This site on a Leptospira protein-tyrosine-phosphatase mixes exposed hydrophobic side chains with charged residues and the polar backbone of a short strand. A binder has to cover the greasy surface while leaving those polar groups with either water or a suitable partner.

The target sequence: MKEKIKVLFICLGNICRSPAAEGAFQNLVNQRKLEHIFEIDSCGTSGYHDGDLADPRTRKIAEKRGIRLTHRSRKLKKTDLAHFDYLLVMDENNFLDVISLTNEKKIQEKIFLFGKFRSDAGAPIVPDPYYKNETAFENVQDLVEDCSLGFLNFLGVDECLK

The starting design, a 92-residue minibinder: NPRSERRLAELAREMAEAVGRDPERLKELAREMRDAALEALRGDPEYQEVVRRIIRRLLRKVDEGKVDENTVEKTYEALLRLMKEAEMMRRQ

Co-folded model of the target and the binder:
């Protein structure tokens, strides 16, 4: 019996960036018929939006890409740090927030800037679109889809399963 | 690399001693830590930008009187983690 690869996407409010990333990665996993080997979730470093669906602008763009976002926001729990294998943060603030929750080096080694998995040159940051326009939300969606592919390739699971 | 990691560790220890006593010294040391991390990340301008953001945040906290020894330690740990991430991604 193979253990699942447990992936957690983390941003501030869990309504824009991390739900989009969760949905993009889940969609890719489904397309590749890999859903049986992954556990995928998202959360926020703040609980301000707990219980809310993703931002309507995030949901609209995802739906145009064939992705239905049903996740309801939740705050990061300390038990998540031990449970998940990969803690994928969107920016430096998320990075510091998660590092600050633990003194364990083994847990800190699970923390990655999701934007690093992009295929093109650019900062390893997924920018916060919340106070910006529709183009910013489209750019985030494009970026998280690209980073999802890069992350899946980094994991190397397609090669091993085929 | 080991040399860069030792330099960052030395700076973190000096910063911890300056906490609560000498905020201008603390800011000077934070800038030295930034510069050491930027040098360690030569060839990784994307990660260099993350370092600048982290240190800018730290300097702001010093001005607000919101830095303790744990803040210093966590900043140091974050920079080490970024350096290791950058190295790992280069090898891929």

All structures and outcomes here were predicted by a model, and none was measured.

The binder began with its third and fourth helices against the target. Helix 3 lay across target Glu92, Leu96, Leu113, Lys116 and Pro124. Helix 4 covered target Phe95 and Ile99, passed the strand from Ile111 to Leu113, and reached Phe117 and Phe154.

## Step 1: R56Q

R56Q, in helix 3, left predicted affinity about where it was. Neither arginine nor glutamine made lasting contact with the target, so the lost charge probably had little role in binding. The starting design remained the running best.

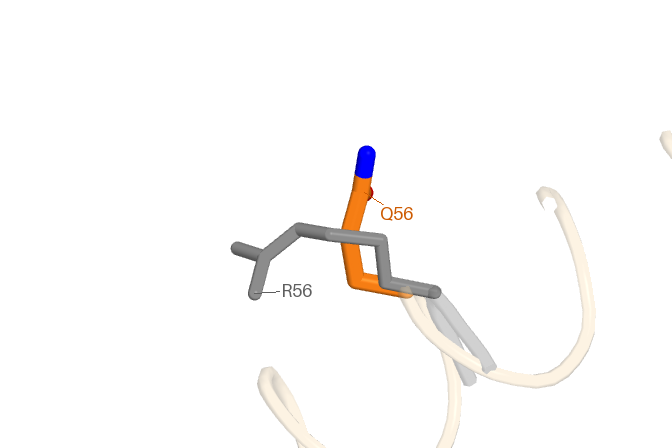
R56Q, with no target residue near enough to draw; close-ups show the old side chain in gray, the new in orange and target residues in blue. Only one of the repeated predictions is pictured each time, with dashes for its possible hydrogen bonds; the discussion ignores those that don't recur across predictions.

## Step 2: E85Q

With E85Q in helix 4, the design was predicted to bind far more tightly and became the running best. Binder Glu85 had rested against target Phe112 and hydrogen-bonded to the backbone of Leu113. Gln85 stayed against Phe112 but bonded to the backbone of Ile111. An amide can donate a hydrogen bond, which a carboxylate cannot, and costs less to remove from water, so it plausibly suited this strand better.

Elsewhere, binder Asp44 gained a salt bridge to target Lys116 and binder Tyr47 reached target Pro124, while binder Arg81 lost its hydrogen bonds to the target backbone.

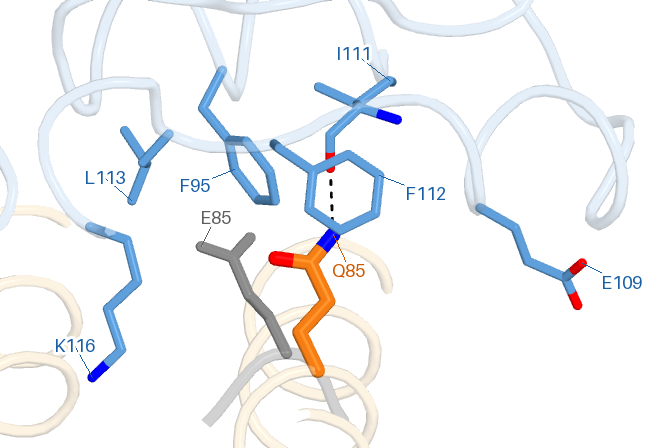
E85Q beside target Ile111, Phe112 and Leu113.

## Step 3: I54L

I54L, in helix 3, was predicted to weaken binding and was dropped. Leucine touched target Glu92 and Leu96 just as isoleucine had, but binder Asp44 lost its bridge to target Lys116, and binder Tyr47 left target Pro124. The different branching may have shifted the helix, though the local contacts offered no explanation.

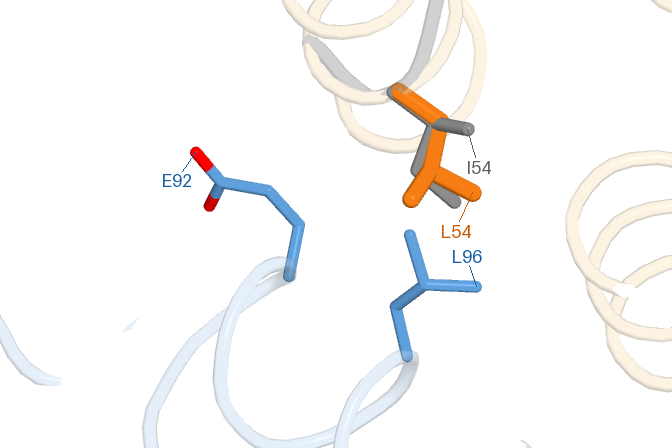
I54L with target Glu92 and Leu96.

## Step 4: Y47H+Q85N

Predicted affinity fell sharply with Y47H+Q85N, and neither swap was kept. In helix 3, His47 retained tyrosine's contact with target Pro124 but lost Lys116. In helix 4, Asn85 preserved the interactions with target Ile111 and Phe112 and added a backbone hydrogen bond with Lys116. Binder Asp44 lost its salt bridge and binder Glu46 left target Pro124, although binder Ala78 reached target Leu96. Shortening both side chains may have spoiled the fit, but their effects could not be separated.

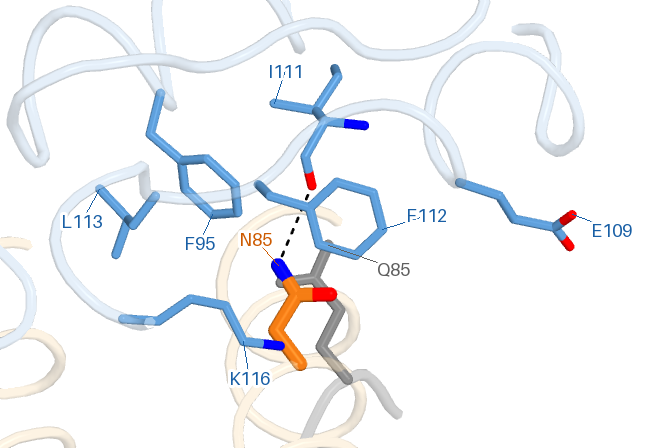
Q85N with target Ile111, Phe112, Leu113 and Lys116.

## Step 5: Y47F

The Y47F variant was expected to be a weaker binder, so tyrosine stayed. Phenylalanine kept the contacts with target Lys116 and Pro124 and added Leu113, which binder Leu82 also reached. Meanwhile, binder Gln85 moved its hydrogen bond from the backbone of target Ile111 to that of Leu113. The tyrosine hydroxyl had shown no hydrogen bond to the target, so its value may have lain in positioning the ring or suiting the polar surroundings.

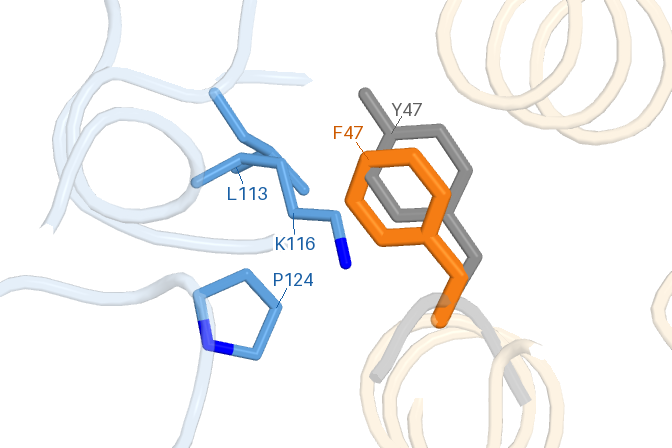
Y47F among target Leu113, Lys116 and Pro124.

## Step 6: E77Q

E77Q, in helix 4, made no appreciable difference to predicted binding and was not adopted. Glutamate and glutamine both hydrogen-bonded to target Gln108, suggesting that this contact did not need a charge.

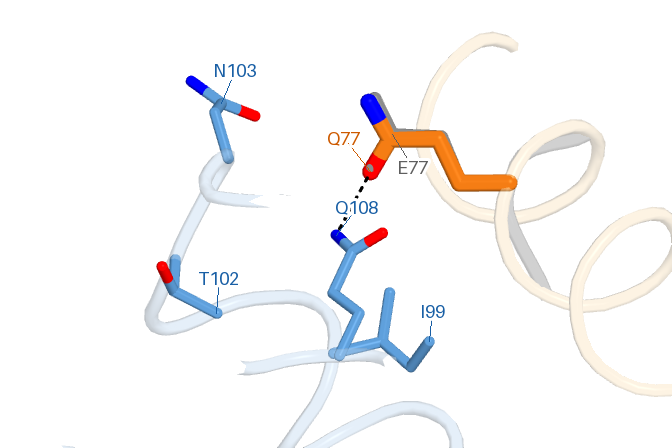
E77Q with target Ile99, Thr102, Asn103 and Gln108.

## Step 7: E69A

Predicted affinity held steady with E69A, and the running best was unchanged. This position, early in helix 4, had no persistent contact with the target as either glutamate or alanine, which probably explains its tolerance.

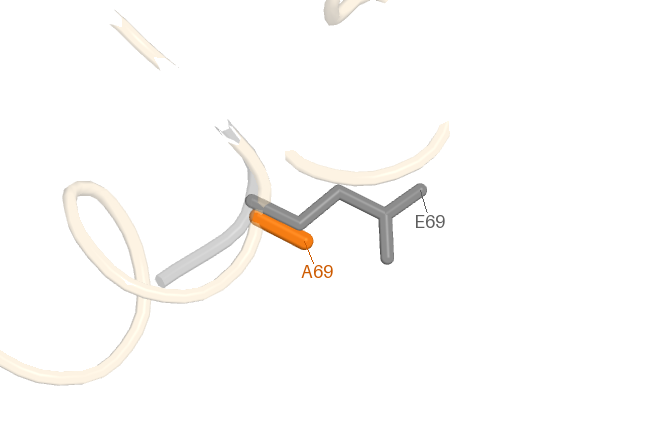
E69A, with no target residue close enough to show.

## Step 8: M89F

With M89F, near the end of helix 4, the design was predicted to bind about as tightly as before, and the running best stood. Methionine had touched target Phe112, Lys116 and Phe117, and the ring extended this to Phe154. Salt bridges formed from binder Arg57 to target Asp97 and from binder Arg81 to target Glu109, but binder Asp44 lost its bridge and binder Tyr47 left target Pro124. The gains and losses may have cancelled.

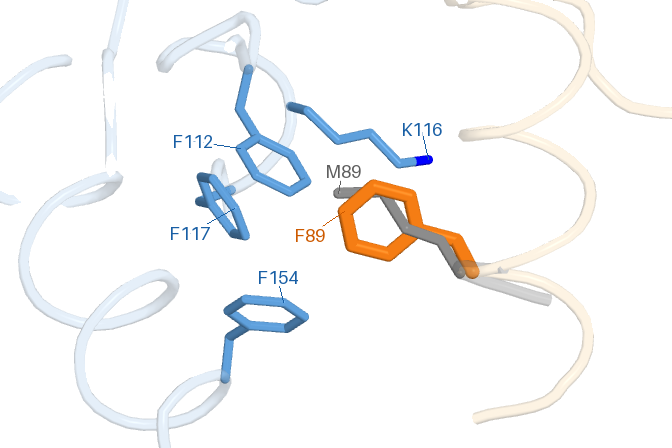
M89F among target Phe112, Lys116, Phe117 and Phe154.

## Step 9: I54W

I54W lowered predicted affinity and was discarded. Tryptophan kept isoleucine's contacts with target Glu92 and Leu96, hydrogen-bonded to the Glu92 backbone and reached Phe95. Binder Leu82, however, lost its own contact with Phe95. The bulky ring may have crowded a patch that helix 4 already covered.

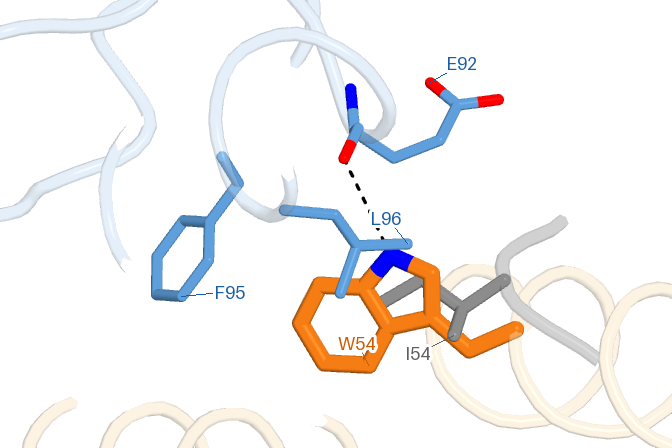
I54W with target Glu92, Phe95 and Leu96.

## Step 10: N70F

N70F, early in helix 4, was predicted to strengthen binding and joined E85Q in the running best. Asparagine had made no stable contact, whereas phenylalanine lay against target Ser100. The ring probably extended the covered surface at the rim, and it did so with no other contact changing.

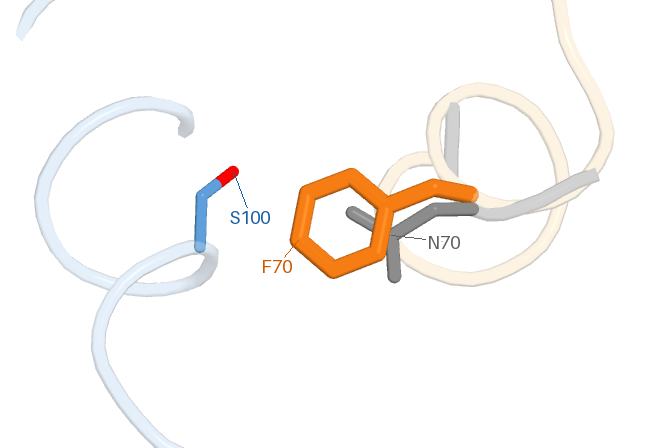
N70F beside target Ser100.

## Step 11: L82M

The design carrying L82M, in helix 4, was predicted to bind more weakly, so leucine stayed. Methionine kept the contact with target Phe95 and added Leu113, while binder Asp44 lost its bridge to target Lys116. That bridge had also vanished without penalty in step 8, making it an incomplete explanation. A flexible methionine may simply have fitted less well than branched leucine.

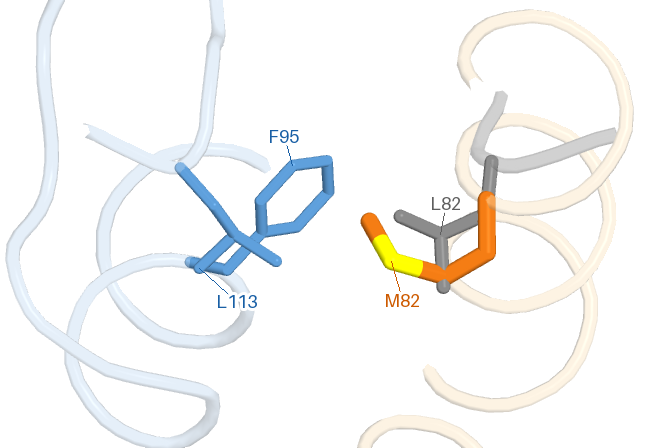
L82M with target Phe95 and Leu113.

## Step 12: R81L+M89F

Predicted affinity rose with R81L+M89F, and both helix 4 swaps entered the running best. Binder Arg81 had touched target Phe95 and Glu109, and leucine added Ile99 and Gln108. Binder Phe89 added target Phe112 and Phe154 to the Lys116 and Phe117 contacts that methionine made in this background. Binder Lys84 also gained a salt bridge to target Glu109.

Leucine plausibly suited the hydrophobic patch better than a charged arginine. The neutral outcome of M89F in step 8 points toward R81L, but that swap was never tried alone, and the pair may have worked together.

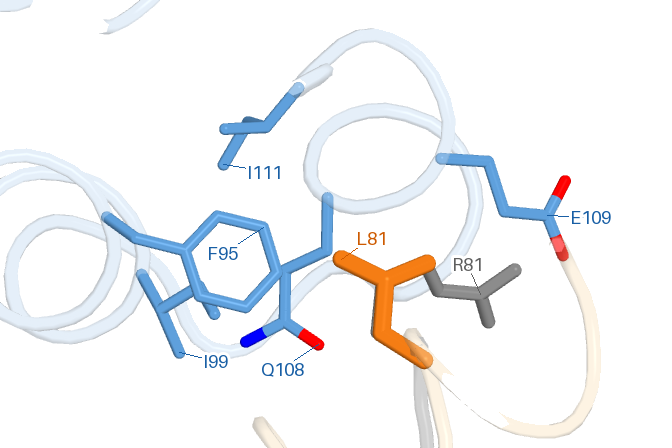
R81L among target Phe95, Ile99, Gln108 and Glu109.

## Step 13: E46M

E46M, in helix 3, had little effect on predicted affinity and was not carried forward. Glutamate had formed a salt bridge with target Lys116 and touched Pro124. Methionine lay against Lys116, Arg118 and Pro124, while binder Tyr47 lost its Pro124 contact. The new packing apparently made up for the lost interactions and no more.

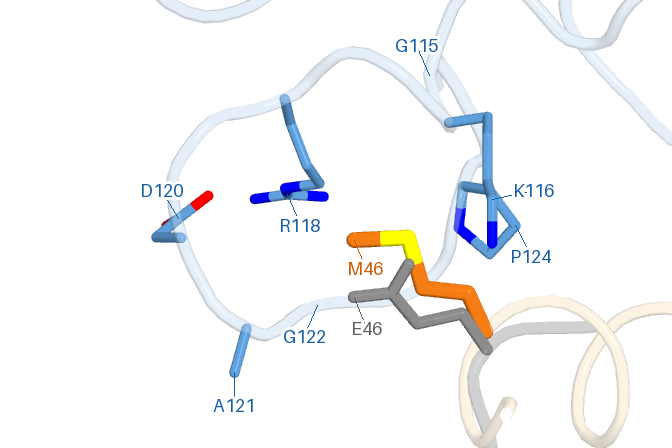
E46M with target Lys116, Arg118, Gly122 and Pro124.

## Step 14: F70L

The F70L variant was expected to bind about equally well, and phenylalanine was retained. Leucine gave up the contact with target Ser100 and found no steady replacement. This cast doubt on that contact as the whole reason for the gain in step 10. Hydrophobicity or helix preference may have mattered, since both residues exceed asparagine in each.

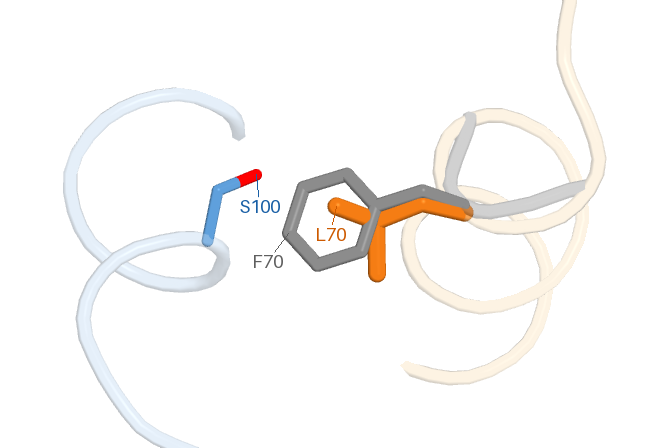
F70L beside target Ser100.

## Step 15: Y47A+I54E

Y47A+I54E, both in helix 3, was predicted to weaken binding greatly and was rejected. Alanine lost tyrosine's hold on target Lys116 and Pro124. Binder Glu54 left target Leu96 and sat against Glu92, bringing like charges together, while binder Arg57 gained packing against target Asn93. Lost nonpolar contact and charge repulsion were both plausible causes, with each swap's share unknown.

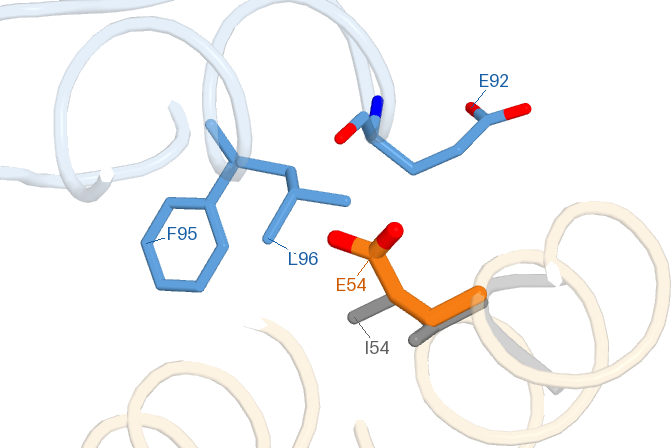
I54E with target Glu92, Phe95 and Leu96.

## Step 16: E77M+L81A

E77M+L81A, in helix 4, was expected to give a weaker binder and was set aside. Met77 only grazed target Ile99 and Gln108, losing the hydrogen bond to the latter. Ala81 kept target Phe95 but no longer reached Ile99, Gln108 or Glu109. Binder Asp44 also lost its bridge, and binder Tyr47 left target Pro124. The missing hydrogen bond, the thinner packing or both could have been responsible.

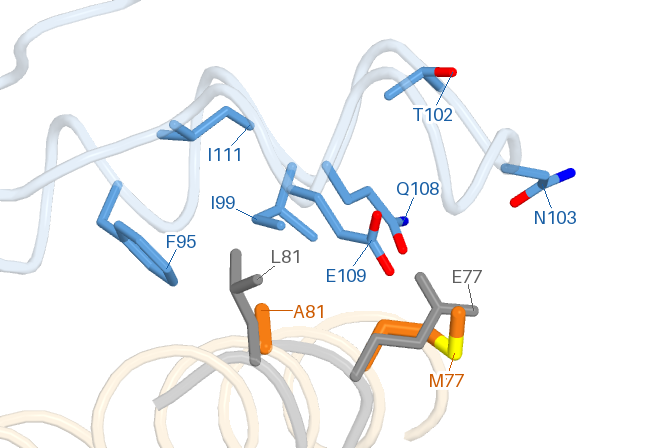
E77M+L81A with target Phe95, Ile99, Gln108 and Glu109.

## Step 17: R57H+E73K

Predicted binding was essentially unchanged by R57H+E73K, so the running best stood. In helix 3, Arg57 had hydrogen-bonded to target Asn93 and touched Leu96, whereas histidine touched and hydrogen-bonded to Glu92. In helix 4, Lys73 turned a glancing contact with target Asn103 into a hydrogen bond. Both swaps may have been harmless, or their effects may have offset each other.

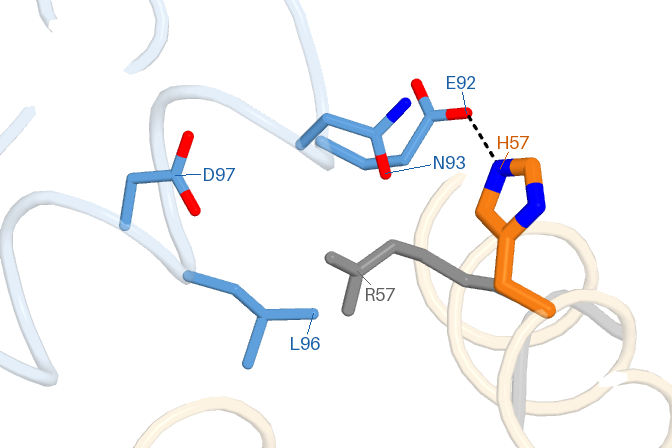
R57H with target Glu92, Asn93, Leu96 and Asp97.

## The final design and what the target wants

The best design came from step 12 and carried N70F+R81L+E85Q+M89F. It was predicted to bind far more tightly than the start, and its interface was modelled with confidence.

The final sequence: NPRSERRLAELAREMAEAVGRDPERLKELAREMRDAALEALRGDPEYQEVVRRIIRRLLRKVDEGKVDEFTVEKTYEALLLLMKQAEMFRRQ

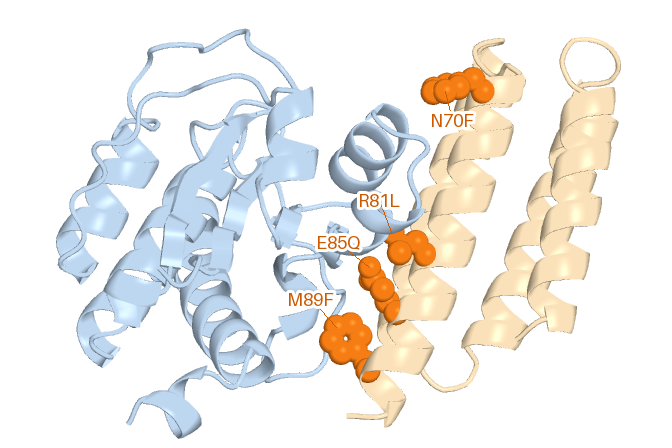
The final complex, with the target in pale blue, the binder in pale orange and side chains that differ from the start as orange spheres.

On binder helix 4, the predictions most clearly favor glutamine over glutamate at position 85, where the neutral amide bonded to the backbone of target Ile111. They favor hydrophobic residues around it, with binder Leu81 and Leu82 over target Phe95, and Leu81 also reaching Ile99. Binder Phe89 fitted among the target's aromatic rings but brought no predicted gain alone. Position 70 accepted phenylalanine or leucine, and position 77 accepted glutamate or glutamine as a partner for target Gln108.

On helix 3, the predictions favor Tyr47 against target Lys116 and Pro124, and Ile54 against target Leu96. Binder positions 46, 56 and 69, and 57 and 73 as a pair, tolerated the swaps tried.

The predictions argue against removing the hydroxyl of binder Tyr47, reshaping or enlarging Ile54, and placing methionine at 82. On the less certain evidence of paired swaps, they also discourage shorter side chains at 47, 81 and 85, an acid at 54 and methionine at 77. Added contacts alone were a poor guide, since several swaps touched more of the target and still lowered predicted affinity.